Antibody variants against a cupin domain protein

How does an antibody grip a surface that offers so few large side chains along much of its loops? The target here, a cupin domain-containing protein from Streptomycetaceae, presented loops rich in glycine, proline and alanine beside strands bearing hydrophobic and charged residues. A binder had to accommodate both exposed polar backbone and nonpolar patches. All structures and binding outcomes below were computed, not measured.

Target sequence: MEIKDSGPAAGIDLTSFGSHGVRHVSIHRNAGPGTPSGPASPVVAVALMHLAPGGRLGRHQATIPQALTVVAGDGWVSGAEGRAVPITAGQAACWAAGEDHETWTDTGLTAVVVEAAEPHPTGLLGRAPVTEA

Starting antibody Fv: VH: QVQLQQSGPRLVRPSQTLSLTCAISGDSINSVLFYWSWIRQSPSRGLEWLGRTFVGRVTRDDYAVSVKSRITVNPDTSRNQFTLQLNSVTPEDTALYYCARHVRSYFDFLGMFDYWGQGTLVTVSS VL: QSALTQPASVSGSPGQSITISCTGTSSDVGNIGLVSWYQQHPDKAPKVLLYENEKRASGVSSRFSGSKSGNTASLTISGLQAEDQADYHCSSRAPGTGNVFGGGTKLTVL

Structure prediction before any mutation:
């Protein structure tokens, strides 16, 4: 058994898309050099995102479906419509392929992000209600 | 087993469009694990990444700032290939052009190139 | 010019160790710049040796190792062999979504 650090210090800064105050810790990826193109892999990547107070993962387009599950703290997300929706621990934002999206926080948040091919990863999540329309 | 086979003309006149094709065997262009890139090499600039295409349920292209106004990368899923089009070429576009499989590192930010085509030397002159 | 600085040439004798540097900035190598290294023999396409600073691609000898400190990445080749004579390129992030390469280093095995 090995114990590994998964906190912000184990991560790297994300500065793309106008992002700031975001540390990315890779948990799993299904590709490296020489990876064969076998049968479709539903899960492409799993990561932790640590957003410091005032942190923002800037607006950008998803290439494949993503689920951002908040495990600590609170903040805001937006999707294709651009409307800010509050999000807190125990909730997940689910974005479709091609959807522009953004995440930010005033007070800090930690989330698990799953990127997966179709079918959409929301089929693995519980029925967390979206409180906004 | 993955092979990238390039084809296209080796001589292009100034102001015309450079067009190259990369055929993929042993892999599928619509794998969600990879992007498909064009890179060129010249004595004065070394290796220079030009752009890439992602092919899945949606198609997404990203281009280097230096060529963004002139470049298009077009996937063709039915033929399992992708093309480079570079418009309005000048003698400064003379280079050895490579296609490459672009392995994703972090959220579209980083990557590395694990399989390369054989290279096509394209000369731009009158 | 290239965004990453490499020495133009390096030489060594068989059995020696050599190191090739790749110096960028706090915006690429020094930030989240996961550095890749490529070997290119004459008239051949580049071949990936290392990725993510220190990880070896499949089939790459353990004689090749990598490290990164601040804005500088290093490729070390131990037990130098005649077949190691080639050009070596580093690569890291570009601003935005692309990659940048070093100017390349010609390694001569004496």
């Amino acid at each position: 058994m090995e114990i590994k650090d998964s906190g912000p210090a184990a991560g790297i800064d994300l500065t793309s898309f106008g992002s700031h105050g975001v540390r990315h810790v890779s948990i799993h990826r299904n590709a490296g050099p020489g990876t064969p193109s076998g049968p479709a892999s539903p899960v492409v990547a799993v990561a932790l995102m640590h957003l410091a107070p005032g942190g923002r993962l800037g607006r950008h387009q998803a290439t494949i479906p993503q689920a951002l599950t908040v495990v600590a703290g609170d903040g805001w997300v937006s999707g294709a419509e651009g409307r800010a929706v509050p999000i807190t621990a125990g909730q997940a934002a689910c974005w479709a392929a091609g959807e522009d999206h953004e995440t930010w926080t005033d007070t800090g948040l930690t989330a698990v992000v799953v990127e997966a091919a179709e079918p959409h990863p929301t089929g693995l999540l519980g029925r967390a209600p979206v409180t906004e329309a | 087993q993955v092979q990238l086979q390039q084809s296209g003309p080796r001589l292009v006149r100034p102001s015309q469009t450079l067009s190259l094709t990369c055929a993929i065997s042993g892999d599928s262009i619509n794998s969600v694990l990879f992007y498909w890139s064009w890179i060129r090499q010249s004595p004065s600039r070394g290796l220079e990444w030009l752009g890439r295409t992602f092919v899945g349920r949606v198609t997404r292209d990203d281009y280097a700032v230096s060529v963004k106004s002139r470049i298009t990368v077009n996937p063709d899923t039915s033929r399992n290939q992708f093309t480079l089009q570079l418009n309005s070429v000048t003698p400064e576009d003379t280079a050895l052009y490579y296609c490459a499989r672009h392995v994703r590192s972090y959220f579209d930010f980083l990557g590395m190139f694990d399989y390369w085509g054989q290279g096509t030397l394209v000369t731009v002159s009158s | 010019q290239s965004a990453l600085t490499q020495p133009a040439s390096v030489s060594g004798s068989p059995g020696q160790s050599i190191t090739i540097s790749c110096t960028g900035t706090s915006s690429d190598v020094g930030n989240i710049g996961l550095v890749s290294w490529y070997q290119q023999h004459p008239d051949k396409a580049p071949k990936v040796l290392l990725y993510e600073n220190e990880k070896r691609a499949s089939g790459v000898s353990s004689r090749f190792s990598g490290s990164k400190s601040g804005n500088t990445a290093s490729l070390t080749i131990s037990g130098l062999q005649a077949e190691d004579q080639a050009d070596y390129h580093c690569s890291s992030r570009a601003p935005g979504t692309g990659n940048v390469f070093g100017g390349g280093t010609k390694l001569t095995v004496l």

HC and LC mark the antibody's heavy and light chains, and residues without a prefix belong to the target. Numbering runs sequentially along each chain. Each design was built on the running best, initially the starting antibody, and compared with it.

1. HC V32→S with HC F54→Y lowered predicted affinity. HC V32 had rested against I64 and A117, and HC F54 against T63 and I64. Both replacements brought hydroxyls to a largely nonpolar patch, a plausible cost, but the variant could not be placed reliably and neither replacement was tested alone.

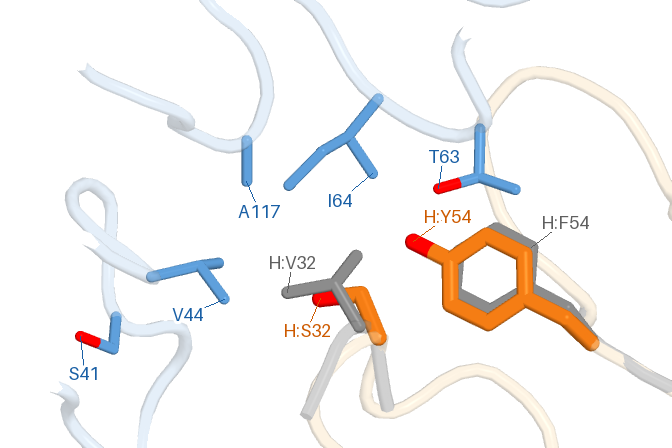
HC V32→S and HC F54→Y overlaid on the earlier pose near T63, I64 and A117, with old side chains gray, new ones orange and target residues blue. Dashes in these pictures mark polar contacts in a single prediction; the text goes by what most predictions agree on, which may be fewer bonds.

2. Predicted affinity was about the same with HC V103→I and HC F109→Y. HC I103 kept valine's contact with A31 but not G32, while the ring at HC 109 shifted from L14 and F17 to I12 and L14. These conservative replacements seemed to trade comparable contacts, and neither was kept.

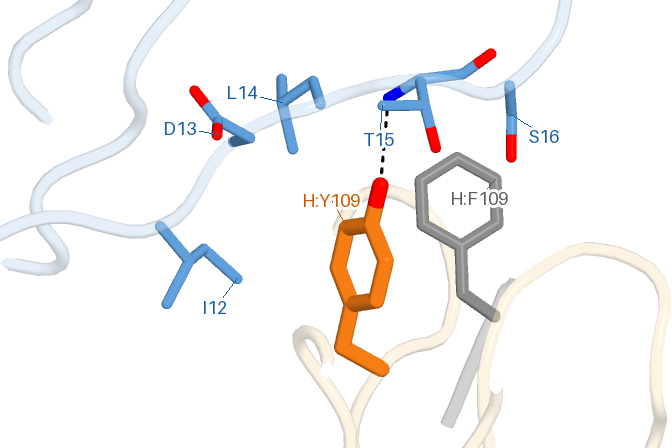
HC F109→Y near I12 and L14, with the old binder overlaid on the new pose.

3. HC L33→N gave higher predicted affinity and became the running best. In this first heavy-chain loop, leucine had contacted N30, A31 and V44, whereas asparagine retained only A31. Elsewhere, LC L34 gained contact with I12. A small amide may suit the target's exposed loop better, though the contacts did not clearly explain the gain.

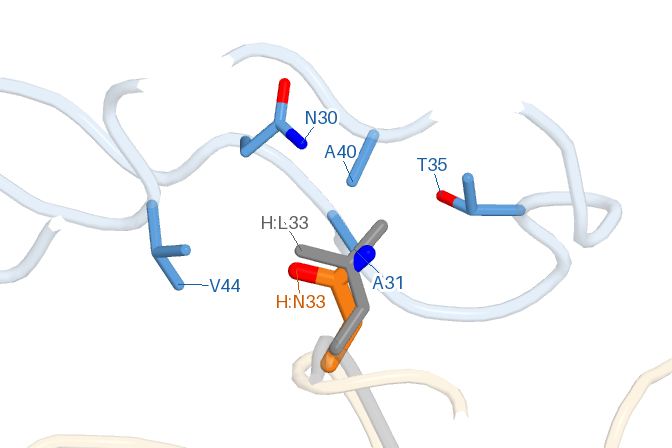
HC L33→N beside N30, A31 and V44.

4. With HC Y115→L and LC E52→W, predicted affinity was far lower. HC Y115 had lain against G34, and LC E52 had formed a salt bridge with R29. No dependable complex emerged. Losing the tyrosine ring, exchanging a charge for a bulky indole, or both could have been responsible.

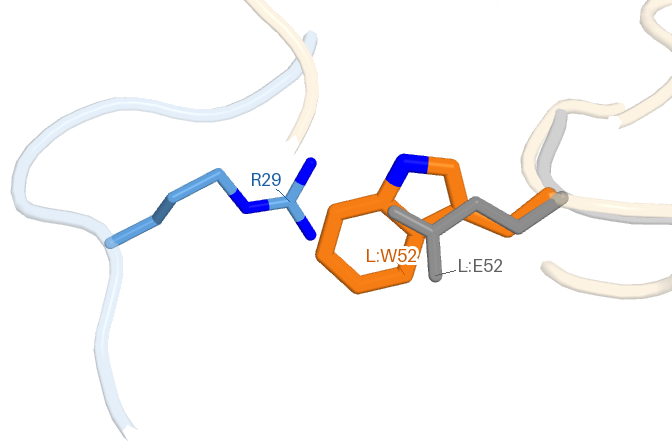
LC E52→W near R29, with the variant overlaid on the earlier pose.

5. HC R104→V and LC I32→R left predicted affinity essentially unchanged and were not retained. HC R104 had contacted T63 and I64 and paired with E115; valine instead made a backbone hydrogen bond to R29. LC I32 had grazed I12, while arginine reached D13 and the similarly charged R23. Gains, including a hydrogen bond from HC Y106 to Q66, may have offset the losses.

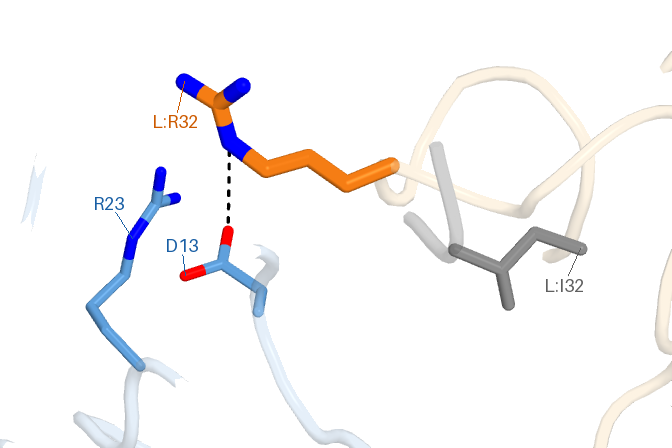
LC I32→R beside D13 and R23.

6. HC Y106→R made predicted affinity far lower. The tyrosine, in the third heavy-chain loop, had sat against H24, and the arginine variant had no reliable binding geometry. This single replacement suggested that the site suited a neutral aromatic ring much better than a flexible, positively charged chain.

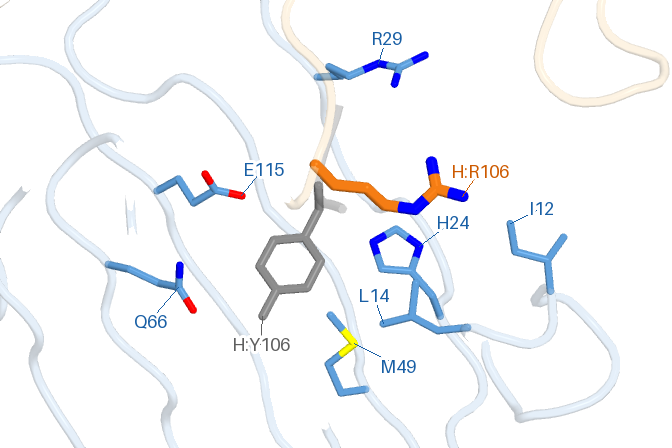
HC Y106→R among H24, R29, M49, Q66 and E115.

7. Far lower predicted affinity followed HC D114→Y. Aspartate had touched P33 and hydrogen-bonded to the backbone of G34. The variant's contacts could not be established, but a large ring probably could not reproduce that short polar link to the target's loop.

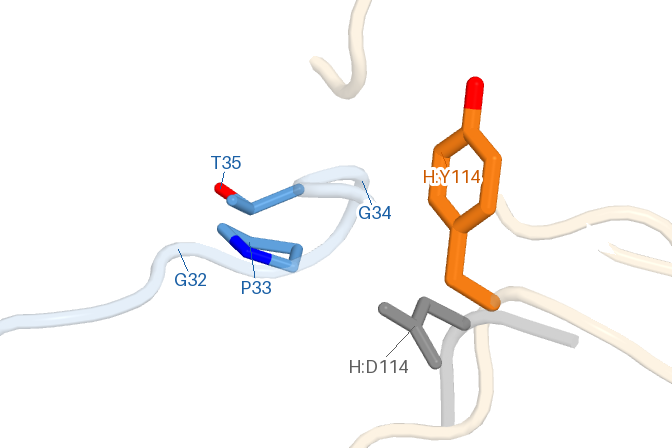
HC D114→Y beside G32, P33, G34 and T35.

8. Combining HC V32→W with HC D114→Q gave far lower predicted affinity. The valine had contacted I64, and the aspartate had held P33 and G34. Tryptophan may have crowded its neighbours, or the longer, neutral glutamine may have disrupted the backbone link. Without a trustworthy structure or separate tests, the cause stayed open.

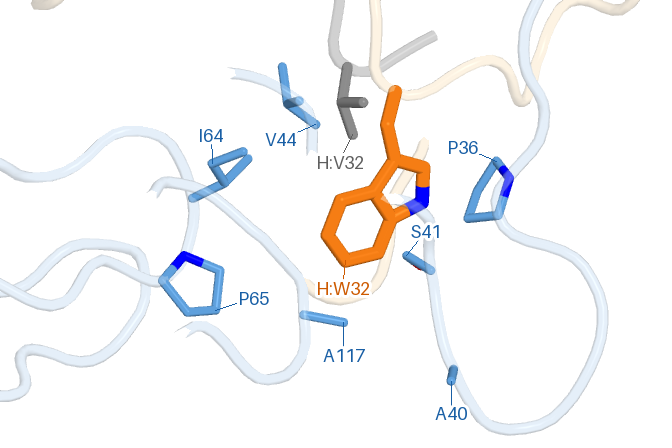
HC V32→W near V44, I64, P65 and A117.

9. HC F34→H made little difference to predicted affinity, so the running best stood. Phenylalanine had leaned on A31, which histidine only brushed. A smaller, more polar ring was apparently tolerated at this modest contact.

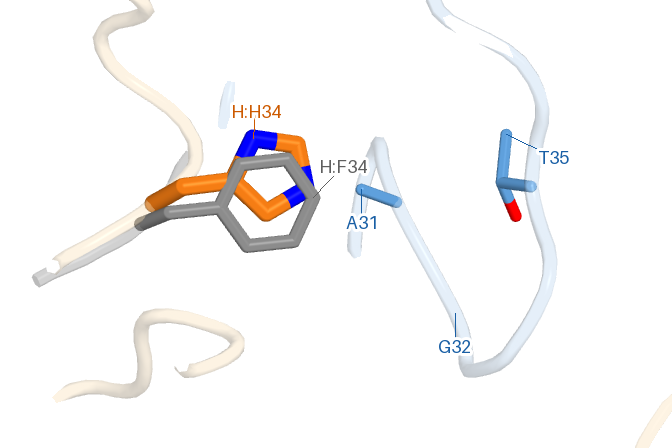
HC F34→H near A31, G32 and T35.

10. Predicted affinity was higher with HC R57→F and HC V103→P, and both were carried forward. HC R57, in the second heavy-chain loop, had lacked a steady partner, but phenylalanine settled against I64, P65, A97 and A117. Proline moved the HC 103 contact from G32 to P33, and HC Y106 gained L57 and H60. Covering a nonpolar patch and stiffening the third loop could each have helped.

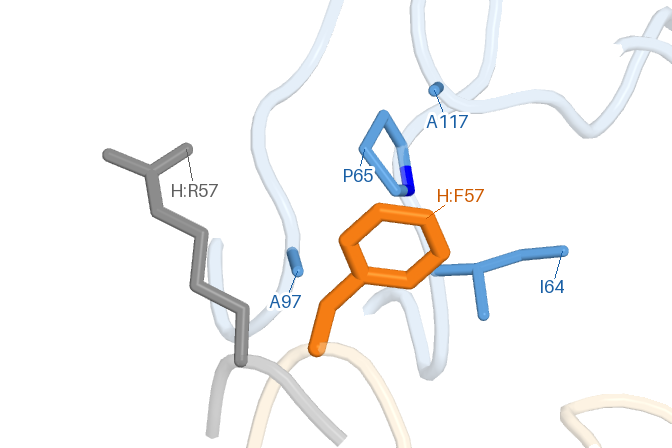
HC R57→F beside I64, P65, A97 and A117.

11. HC Y106→T together with HC F109→G resulted in lower predicted affinity. By now, HC Y106 lay among L14, H24, M49, L57 and H60, hydrogen-bonding to H60 and Q66. Threonine contacted only E115, and glycine gave up the contacts of HC F109 with I12 and H24. Removing both rings probably left this surface poorly filled.

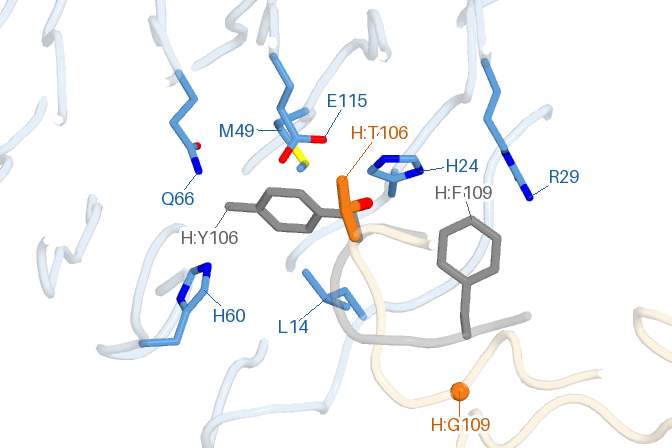
HC Y106→T and HC F109→G near L14, H24, M49, H60, Q66 and E115.

12. With HC R60→L and LC N31→R, predicted affinity held roughly level, and neither was adopted. Leucine rested on T63, where HC R60 had only skimmed Q61 and T63. LC N31 had hydrogen-bonded to T15, whereas its replacement found no steady partner. These changes may have been minor or may have cancelled.

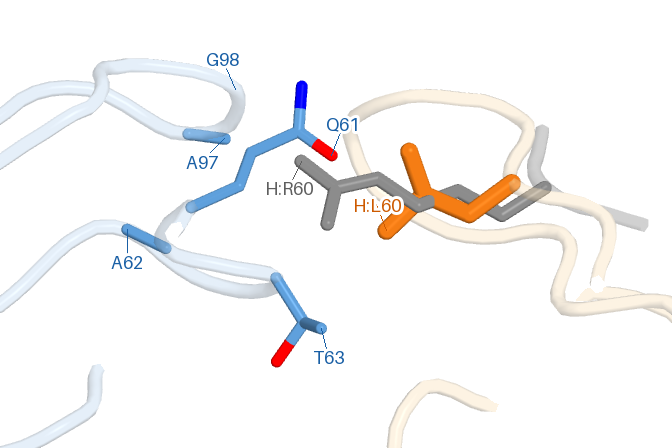
HC R60→L near Q61, A62 and T63.

13. HC V32→L and LC G33→D produced far higher predicted affinity and a new running best. Leucine kept valine's contact with V44 but lost I64. Aspartate came near the like charge of D13, where glycine had made no steady contact. Neither local change explained the gain. However, the backbones of HC F57 and HC V58 now hydrogen-bonded to that of T63, suggesting a better-seated second loop.

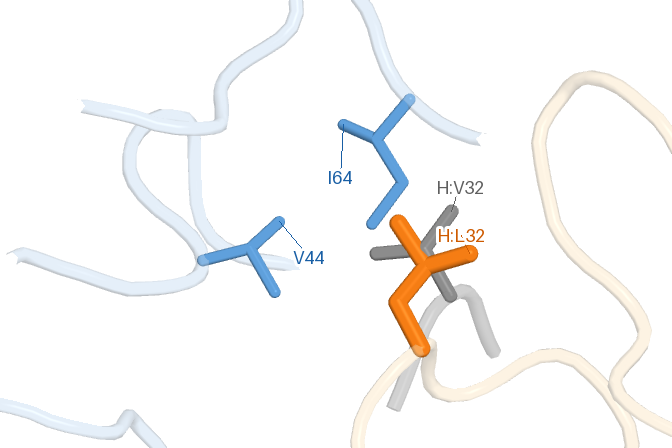
HC V32→L beside V44 and I64.

14. Predicted affinity was lower after HC G56→S. Glycine had scarcely reached T63, while serine pressed against it and hydrogen-bonded to its backbone. Yet HC V58 lost its own backbone bond to T63 and its contacts with A97 and G98. Glycine may have permitted a loop shape worth more than the added bond.

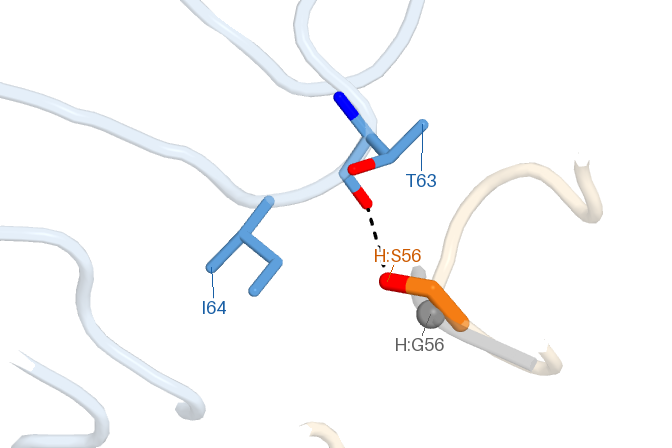
HC G56→S beside T63 and I64.

15. The pair HC D27→I and HC Y115→I lowered predicted affinity. HC D27 had hydrogen-bonded to the side chain and backbone of S37, which isoleucine merely grazed. HC Y115 had covered G34 and bonded to its backbone, while its replacement made no lasting contact. Isoleucine's side chain cannot hydrogen-bond, a likely drawback along this loop.

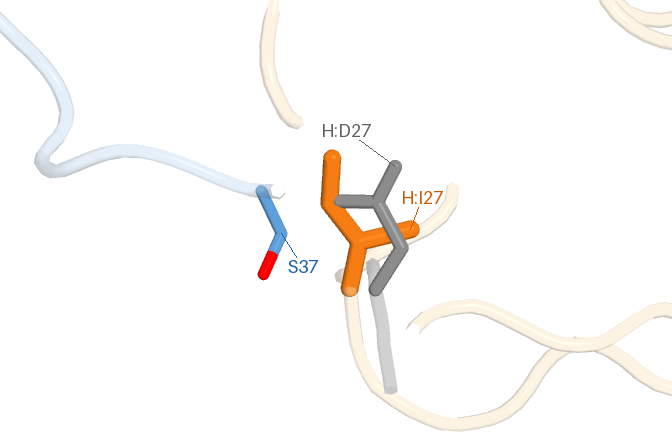
HC D27→I near S37, with the old binder overlaid on the new pose.

16. For HC F34→Q with LC Y51→V, predicted affinity came out lower. Glutamine lost phenylalanine's contacts with A31 and G32 and only brushed S37. At the framework position LC 51, valine touched P33 as tyrosine had. Hydrogen bonds to S37 and T63 also disappeared elsewhere, so one or both rings may have helped position the surrounding loops.

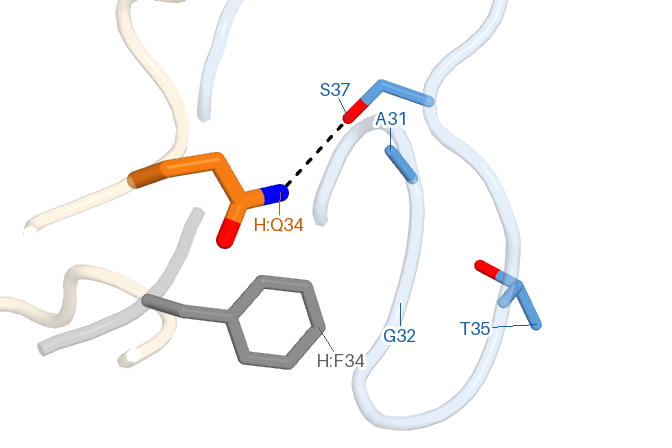
HC F34→Q near A31, G32, T35 and S37.

Design 13 was the overall best, with far higher predicted affinity than the start and a confidently modelled interface. It carried HC V32→L, HC L33→N, HC R57→F, HC V103→P and LC G33→D.

Final sequence: VH: QVQLQQSGPRLVRPSQTLSLTCAISGDSINSLNFYWSWIRQSPSRGLEWLGRTFVGFVTRDDYAVSVKSRITVNPDTSRNQFTLQLNSVTPEDTALYYCARHPRSYFDFLGMFDYWGQGTLVTVSS VL: QSALTQPASVSGSPGQSITISCTGTSSDVGNIDLVSWYQQHPDKAPKVLLYENEKRASGVSSRFSGSKSGNTASLTISGLQAEDQADYHCSSRAPGTGNVFGGGTKLTVL

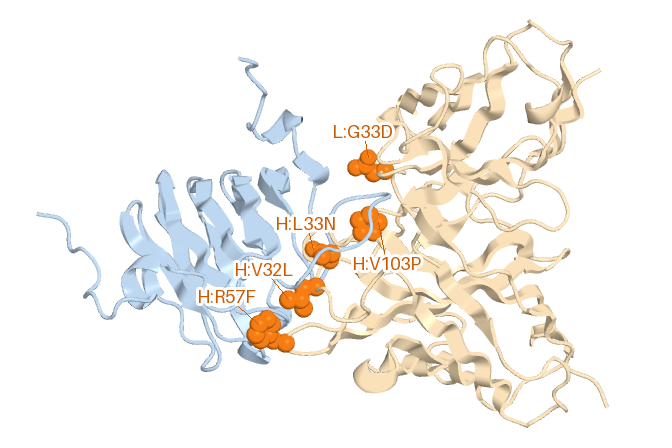
The whole final complex, with the target pale blue, the binder pale orange and side chains that differ from the start as orange spheres.

The predictions favored aromatic rings on the target's nonpolar patches. HC Y106 lay among L14, H24, M49 and L57 while hydrogen-bonding to H60, Q66 and H101, with HC F107 alongside. HC F54 and HC F57 covered the area around I64. Along the loop from P33 to S37, the favored side chains offered hydrogen bonds: aspartate at HC 27 and HC 114, asparagine at HC 33 and tyrosine at HC 115. Glycine at HC 56 appeared to let its neighbours pair with the backbone of T63. HC L32, HC F57, HC P103 and LC D33 belonged to the preferred combination, but arrived in pairs and could not be credited individually.

The clearest things to avoid in these predictions were arginine at HC 106, tyrosine at HC 114 and serine at HC 56. Paired replacements argued more tentatively for keeping a medium-sized aliphatic residue at HC 32, a ring at HC 34 and hydrogen-bonding side chains opposite the target's exposed backbone.